The starting design was a 79-residue helical minibinder that lay with its first, third and fourth helices against a largely hydrophobic face of an archaeal ArnR1-like winged helix-turn-helix domain-containing protein.

Target sequence: MDSSLEQVLGDDEINNLIITVLSDMNAMIIFNQISNSSINSEKVYFYISDAVTKKDYEAGLNKLVKLGMIRLEQDEISLTYKAIQVGNYIRNNL

Starting binder: DSKKIELLKEVLDNLKEILEKSDIPEVKEVLEKIEEIEKIAEETGDAEIVMKKFIPILKEIVDAILIVKKEEVKKKKKQ

In silico complex, binder last:
């Protein structure tokens, strides 16, 4: 259950997550808007509402929750340790 | 691994289809980079090589897609 909270991902696992997010355009756009700090879900939607419908936004958000990339608690979005590792990998391979 | 490269090719094809719609120069530049990566995917069949080329341009790709999607929304409102 909680053992994955500190799990360090290998390169192959990180690349699989990146590919999976990229295969869902709504998830990709949403993930691009999230920083290392928590952010209100309606604020994220506001920033991209000219590009996605609310329905598609909610579907993409749910995809990210299912992937374990974000936590959504009372309309606050935060990155998981899994997502932070993905972001660091991307930054380190620019 | 063969499944990973096939998923990447599918992602690349989908990105091309989306970005080909636009005449905006910044989007065309990203499309050219995607076409180069697609060629590498066909020539090598190696997901790791493809990912090394893909990762540095991810931000540009997202920015280009946002441009295209905003134009699509504007066109639908005019109809």
């Amino acid at each position: 259950m909680d053992s994955s909270l500190e799990q360090v991902l290998g390169d192959d696992e990180i690349n699989n997550l990146i590919i999976t997010v990229l295969s869902d355009m709504n998830a990709m756009i949403i993930f691009n808007q999230i920083s290392n700090s928590s952010i209100n879900s309606e604020k994220v939607y506001f920033y991209i509402s000219d590009a996605v419908t609310k329905k598609d936004y909610e579907a993409g958000l749910n995809k990210l929750v299912k992937l374990g990339m974000i936590r959504l608690e009372q309309d606050e979005i935060s990155l998981t340790y899994k997502a932070i590792q993905v972001g660091n990998y991307i930054r380190n391979n620019l | 691994d063969s499944k990973k490269i096939e998923l990447l090719k599918e992602v690349l094809d989908n990105l091309k289809e989306i970005l080909e719609k636009s005449d905006i120069p910044e989007v065309k530049e990203v499309l050219e980079k995607i076409e180069e990566i697609e060629k590498i995917a066909e020539e090598t069949g190696d997901a790791e090589i493809v990912m090394k080329k893909f990762i540095p341009i991810l931000k540009e790709i997202v920015d280009a897609i946002l441009i295209v999607k905003k134009e699509e929304v504007k066109k639908k409102k005019k109809q």

Every structure and outcome here was computed rather than measured, so real binding may differ.

On binder helix 1, L7 and L8 covered target I19, V11 met target S23, and L15 and I18 leaned on target M25. Helix 3 set M51, F54 and I55 against a patch that included target I18, L22 and I90. Helix 4 ran past target M28, I29 and N32 to the loop carrying target D50 and A51. Each trial made swaps in the best design so far, which I'll call the parent, and was compared with it.

Trial 1 was I55→H/K70→F. Binder I55 had rested against target Y89, I90 and N93, while K70 formed a salt bridge with target D50. The variant was predicted to bind far worse and could not be placed reliably on the target. Putting a polar ring on a greasy patch and removing a charge pair could each have contributed.

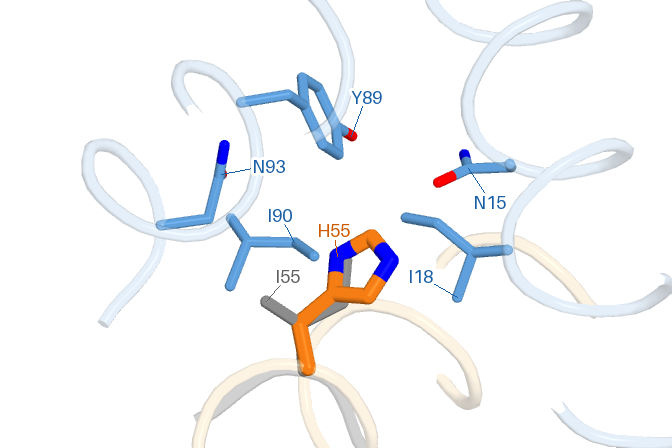
I55→H, with the variant overlaid on the parent's pose near target Y89, I90 and N93; the old side chain is gray, the new one orange and target residues blue. In every panel, a dashed line is a polar contact in that particular model; only those that persist from model to model count as bonds in the text.

Trial 2 tried L8→V/I55→L, changing the binder's contact with target I19 and its contact with target Y89, I90 and N93. It came out behind in the prediction. No dependable pose emerged to show why. Both swaps kept hydrophobic character, which suggests that length or branching mattered at one or both sites.

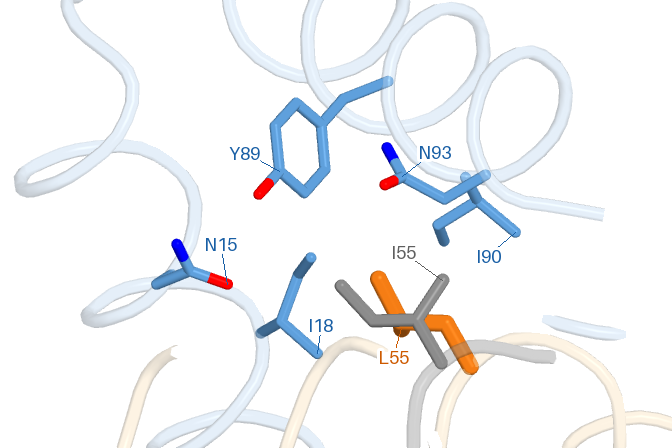
I55→L beside target I18, Y89, I90 and N93.

Trial 3 made V11→I/I55→F. Binder V11 had touched target S23, and I55 still lay against target Y89, I90 and N93. Computed binding went up sharply, and this became the parent. I11 reached target L22 as well as S23, while F55 kept target I90 and traded Y89 and N93 for target I18, L22 and L94. Nearby, binder M51 picked up target L94, and binder L58 shifted from target L22 and I90 to M28. The phenyl ring probably filled a hydrophobic hollow between target helices, with the isoleucine adding cover over target L22, though the trial did not separate their contributions.

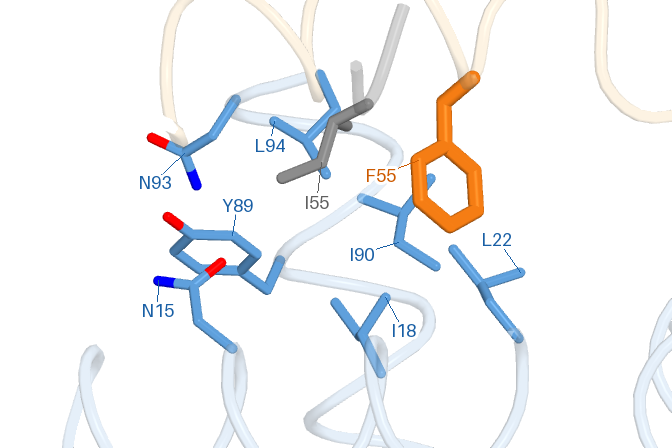
I55→F among target I18, L22, I90 and L94.

Trial 4 was I11→V/F55→L. In the new parent, I11 lay on target L22 and S23, and F55 spanned target I18, L22, I90 and L94. The pair was predicted to destabilize the complex greatly. V11 kept the same partners, but L55 lost target L22 and L94 and sat with target I18, Y89, I90 and N93. Leucine may have been too short to span the hollow, although the smaller residue at 11 could also have cost something.

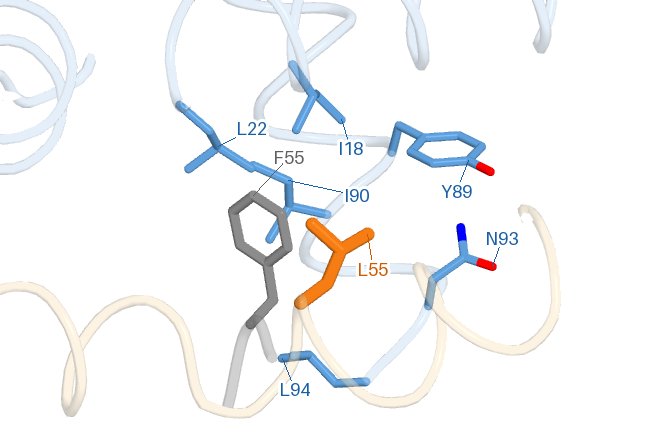
F55→L with target I18, L22, Y89, I90, N93 and L94.

Trial 5 combined F54→N/L66→V. Binder F54 had covered target L22, and L66 had nestled among target I29, I48 and A51. The variant underperformed badly in silico, and its placement was too uncertain to read contacts from. Both swaps removed nonpolar surface, so they plausibly weakened separate parts of the interface at once.

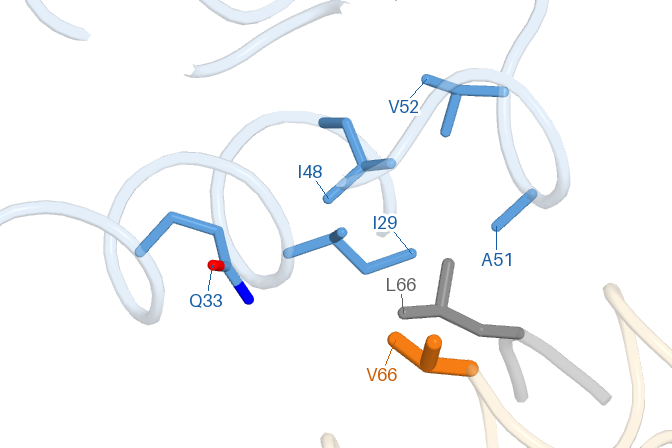
L66→V near target I29, I48 and A51.

Trial 6 introduced K4→P/V73→R at opposite ends of the interface. Binder K4 had a salt bridge to target D12 and touched target N15 and I19, whereas V73 only grazed target D50 and A51. This design was predicted to bind better and became the parent. P4 kept just a faint contact with target I19, but R73 hydrogen-bonded to the backbone of target S49 and V52 and lay along target A51 and T53. Arginine suits a loop with exposed carbonyls, and proline is often tolerated near the start of a helix. Either swap could have supplied the gain.

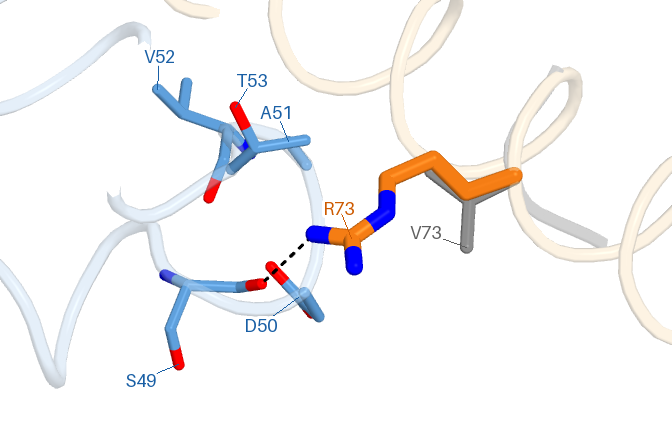
V73→R at the target loop from S49 to T53.

Trial 7 was M51→I/K69→M. Binder M51 had contacted target I18 and L94, and K69 had lain across target M25 and A51. Computed binding went down. Both positions kept their partners, with I51 adding target N15 and I19 and M69 adding target V52, so the contacts do not explain the decline.

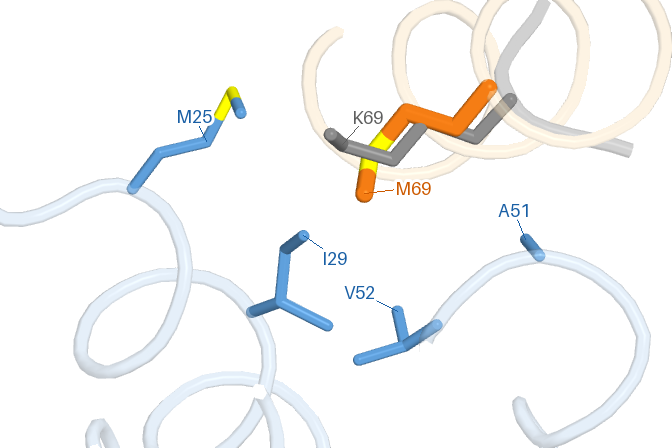
K69→M beside target M25, I29, A51 and V52.

Trial 8 paired M51→I/I65→L, replacing the binder methionine on target I18 and L94 and the isoleucine on target M25. It came out behind the parent in the prediction. I51 touched target I18 and I19 but not L94, while L65 stayed on target M25. Two setbacks sharing M51→I hint that flexible methionine fitted better than a β-branched residue, but that swap was never tested alone.

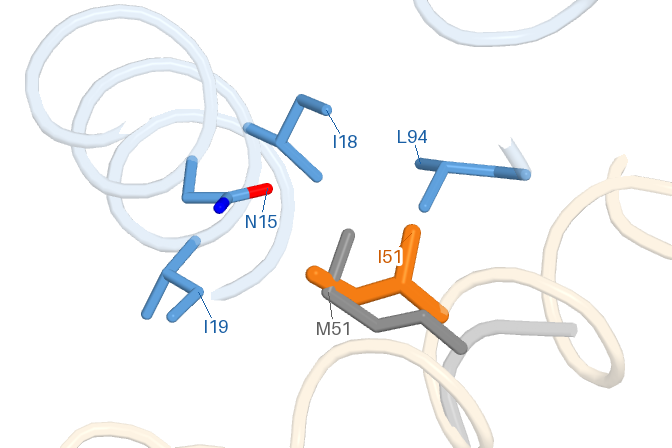
M51→I with target N15, I18, I19 and L94.

Trial 9 made E42→D/E48→S, on binder helices 2 and 3, where neither glutamate had a lasting contact with the target. Computed binding was essentially unchanged, and the parent was kept. The replacements also stayed clear of the target, as one would expect of positions outside the interface.

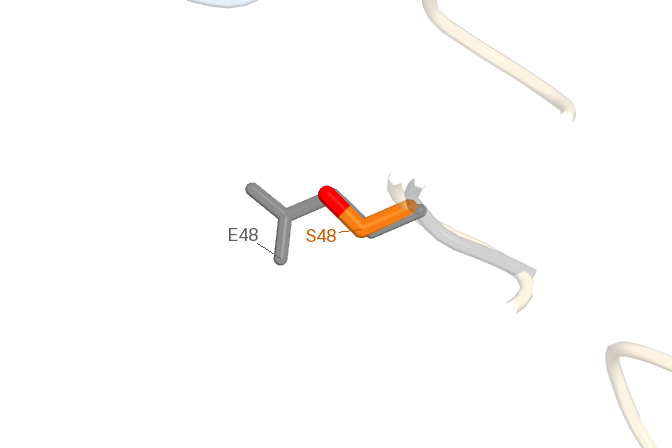
E48→S, with no target residue close enough to draw.

Trial 10 tried E48→S/Q79→N, the latter at the binder's C-terminus. Neither original residue engaged the target consistently. The variant finished about level in silico and was not carried forward. S48 and N79 found no steady partners either, which probably explains the indifference.

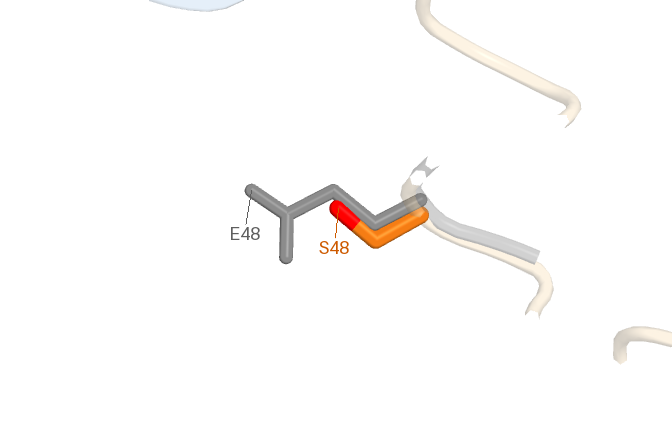
E48→S on the binder, with no target residue in drawing range.

Trial 11 was L8→Q/F54→W. Binder L8 had sat on target I19, and F54 on target L22. The design was predicted to bind much worse. Each new residue kept its predecessor's partner, but binder M51 lost target I18 and binder K70 lost target A51. Glutamine is a poor chemical match for an isoleucine surface, and the larger indole may have nudged the neighboring packing out of place.

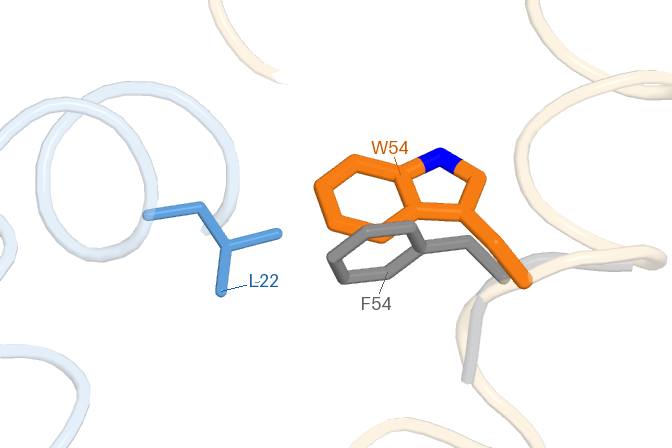
F54→W against target L22.

Trial 12 made F55→I/K69→Q. Binder F55 had occupied the hollow formed by target I18, L22, I90 and L94, and K69 had touched target M25 and A51. The swaps were predicted to destabilize the complex. Q69 held the same partners, while I55 returned to target Y89, I90 and N93, and binder M51 and K52 both lost target L94. The resemblance to L55 in trial 4 supports the idea that shorter, branched side chains settled at the hollow's edge.

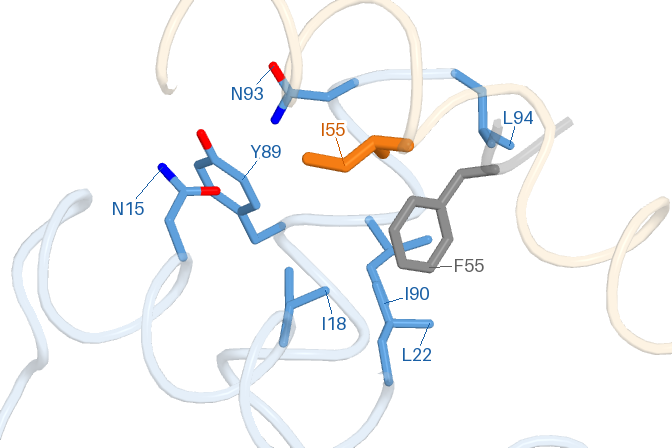
F55→I among target I18, L22, Y89, I90, N93 and L94.

Trial 13 combined M51→K/L58→A. Binder M51 had rested on target I18 and L94, and L58 on target M28. Computed binding fell steeply, leaving no trustworthy pose. A likely reading is that lysine brought a charge into a nonpolar region while alanine left a gap in the middle of the interface.

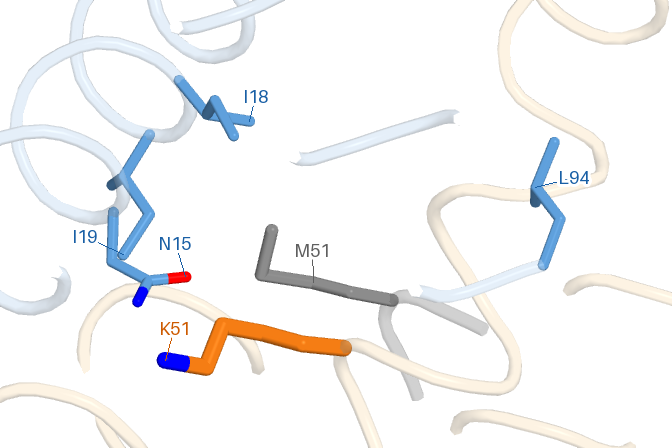
M51→K near target N15, I18, I19 and L94.

Trial 14 was F55→M/R73→A, replacing the binder's ring in the hydrophobic hollow and the arginine bonded to the backbone of target S49 and V52. It was predicted to bind about as well as the parent, which stayed in place. M55 reached target I18, L22, I90 and L94, just as phenylalanine had, whereas A73 merely brushed target D50. Position 55 therefore seemed to need nonpolar reach more than aromaticity. The arginine's hydrogen bonds were either worth little or offset by the methionine.

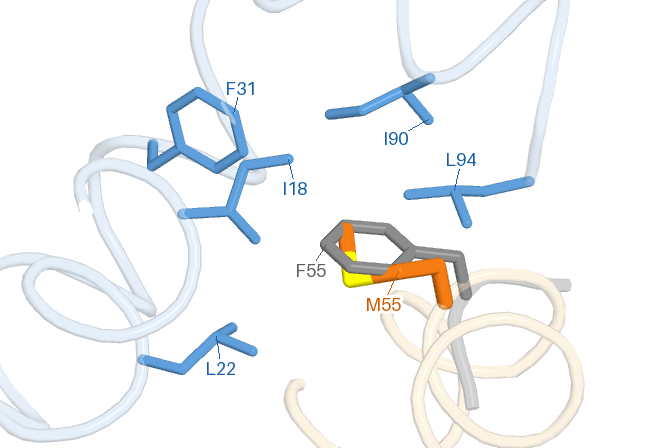
F55→M with target I18, L22, F31, I90 and L94.

Trial 15 tried I11→V/R73→F. Binder I11 had contacted target L22 and S23, and R73 had engaged target S49, A51, V52 and T53. The variant underperformed in silico. V11 kept its partners, and F73 lay along target D50 through T53 without the hydrogen bonds. Elsewhere, binder F54 lost target L22, and binder M51 and K52 lost target L94. Since losing the arginine was tolerated in trial 14, looser packing around the valine or a shift caused by the new ring may have mattered more than the missing bonds.

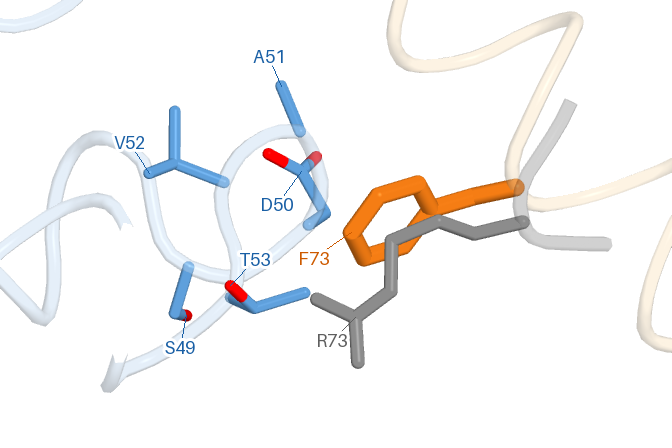
R73→F beside target S49, D50, A51, V52 and T53.

Trial 16 made P4→F/F55→R. Binder P4 had only skimmed target I19, while F55 sat among target I18, L22, I90 and L94. This came out far behind in the prediction. F4 settled on target N15 and I19, but R55 touched only target Y89, and binder M51 and K52 again lost target L94. Arginine has the length for the hollow, but its charge would be costly to bury, and the added contact at position 4 apparently could not compensate.

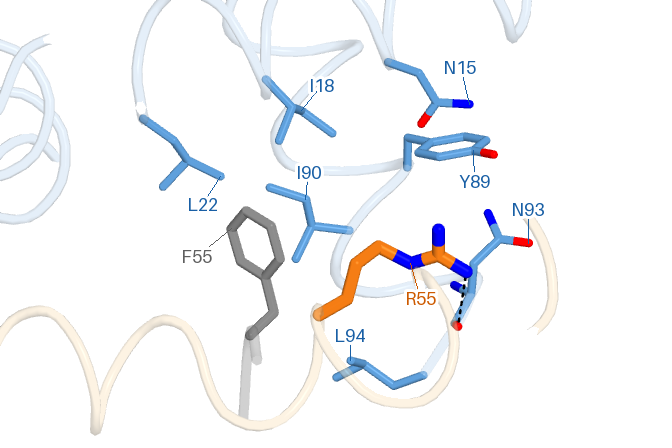
F55→R with target I18, L22, Y89, I90 and L94.

Trial 17 was L66→S/K69→Y. Binder L66 had fitted against target I29, I48 and A51, and K69 against target M25 and A51. The pair was predicted to destabilize the complex severely. S66 touched only target D50 and Y69 only target A51, although binder R73 gained a salt bridge to target D50. Serine was probably too small and polar to stand in for leucine, and the tyrosine's loss of target M25 may have added to the cost.

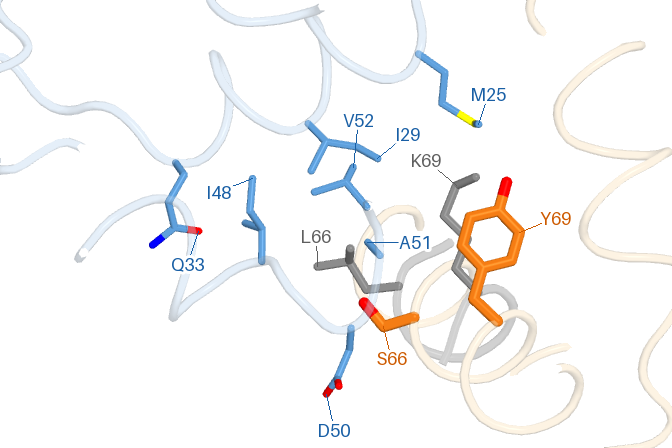
L66→S/K69→Y near target M25, I29, I48, D50 and A51.

Trial 18 introduced V62→R/L66→Y. Binder V62 had met target I29 and N32, next to L66 on target I29, I48 and A51. Computed binding dropped a long way, and no reliable arrangement of the complex was found. Larger, more polar side chains may not have fitted where helix 4 ran close to the target.

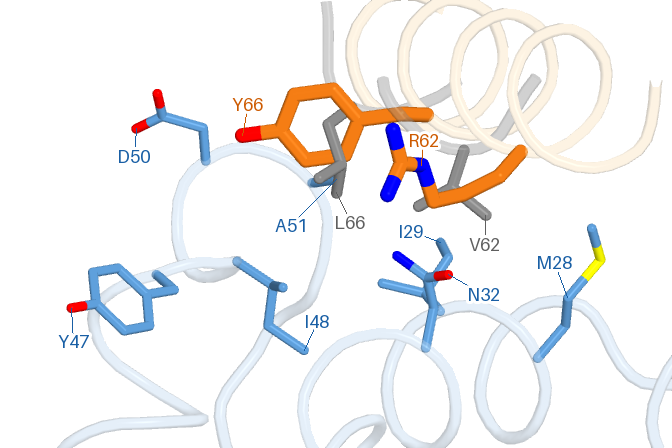
V62→R/L66→Y with target M28, I29, N32, I48 and A51.

Trial 19 combined K52→N/K59→Q. Binder K52 had leaned on target L94, and K59 had made glancing contact with target N32. The variant was predicted to bind worse. Q59 formed a hydrogen bond with target N32, while N52 scarcely reached target N93 and L94. The new bond may have been worth less than the packing of lysine's long aliphatic stem. Removing positive charges could also have hurt against this acidic target.

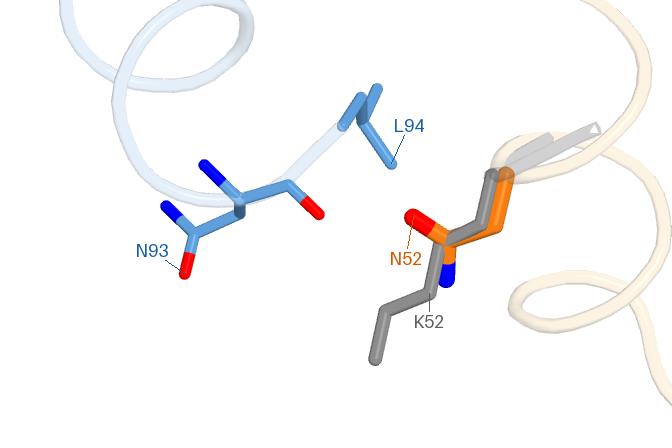
K52→N beside target N93 and L94.

The best design overall was the one from trial 6, carrying K4→P/V11→I/I55→F/V73→R. It had a confidently modelled interface and was predicted to bind far better than the start.

Final binder: DSKPIELLKEILDNLKEILEKSDIPEVKEVLEKIEEIEKIAEETGDAEIVMKKFFPILKEIVDAILIVKKEERKKKKKQ

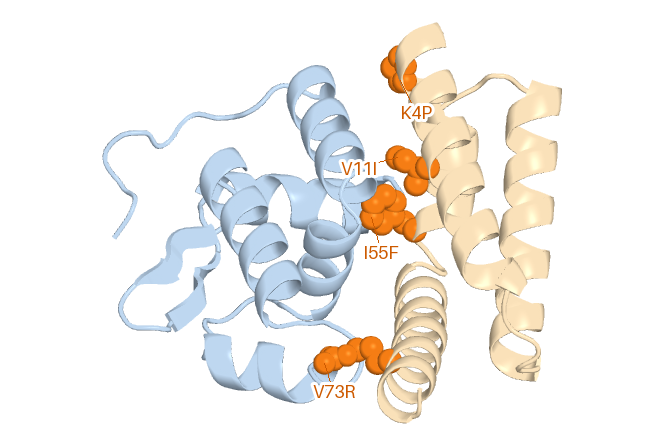
The whole final complex, with the target pale blue, the binder pale orange and the side chains that differ from the start as orange spheres.

What the predictions favored against this target was well-fitted hydrophobic packing. The clearest preference was at binder position 55, for a nonpolar side chain able to reach target I18, L22, I90 and L94 together. Phenylalanine and methionine did so, whereas designs with isoleucine, leucine, histidine or arginine fared worse. Around it, the favored binder had I11 and F54 on target L22, L8 on target I19, and M51 and K52 on target L94. Along helix 4 it kept the medium-sized aliphatic residues L58, V62 and L66 against target M28, I29 and I48, with K69 across target M25 and K70 paired with target D50. Because swaps always came in pairs, these individual preferences remain inferences.

The edges looked more forgiving. Binder R73 could hydrogen-bond to the target loop's backbone but did not appear essential, the salt bridge from binder K4 could be given up, and positions 42, 48 and 79 tolerated the polar swaps tried. The predictions argued against putting charged or polar groups into the hydrophobic patches, shrinking the residues that covered them, or crowding binder positions 54, 62 and 66 with larger side chains.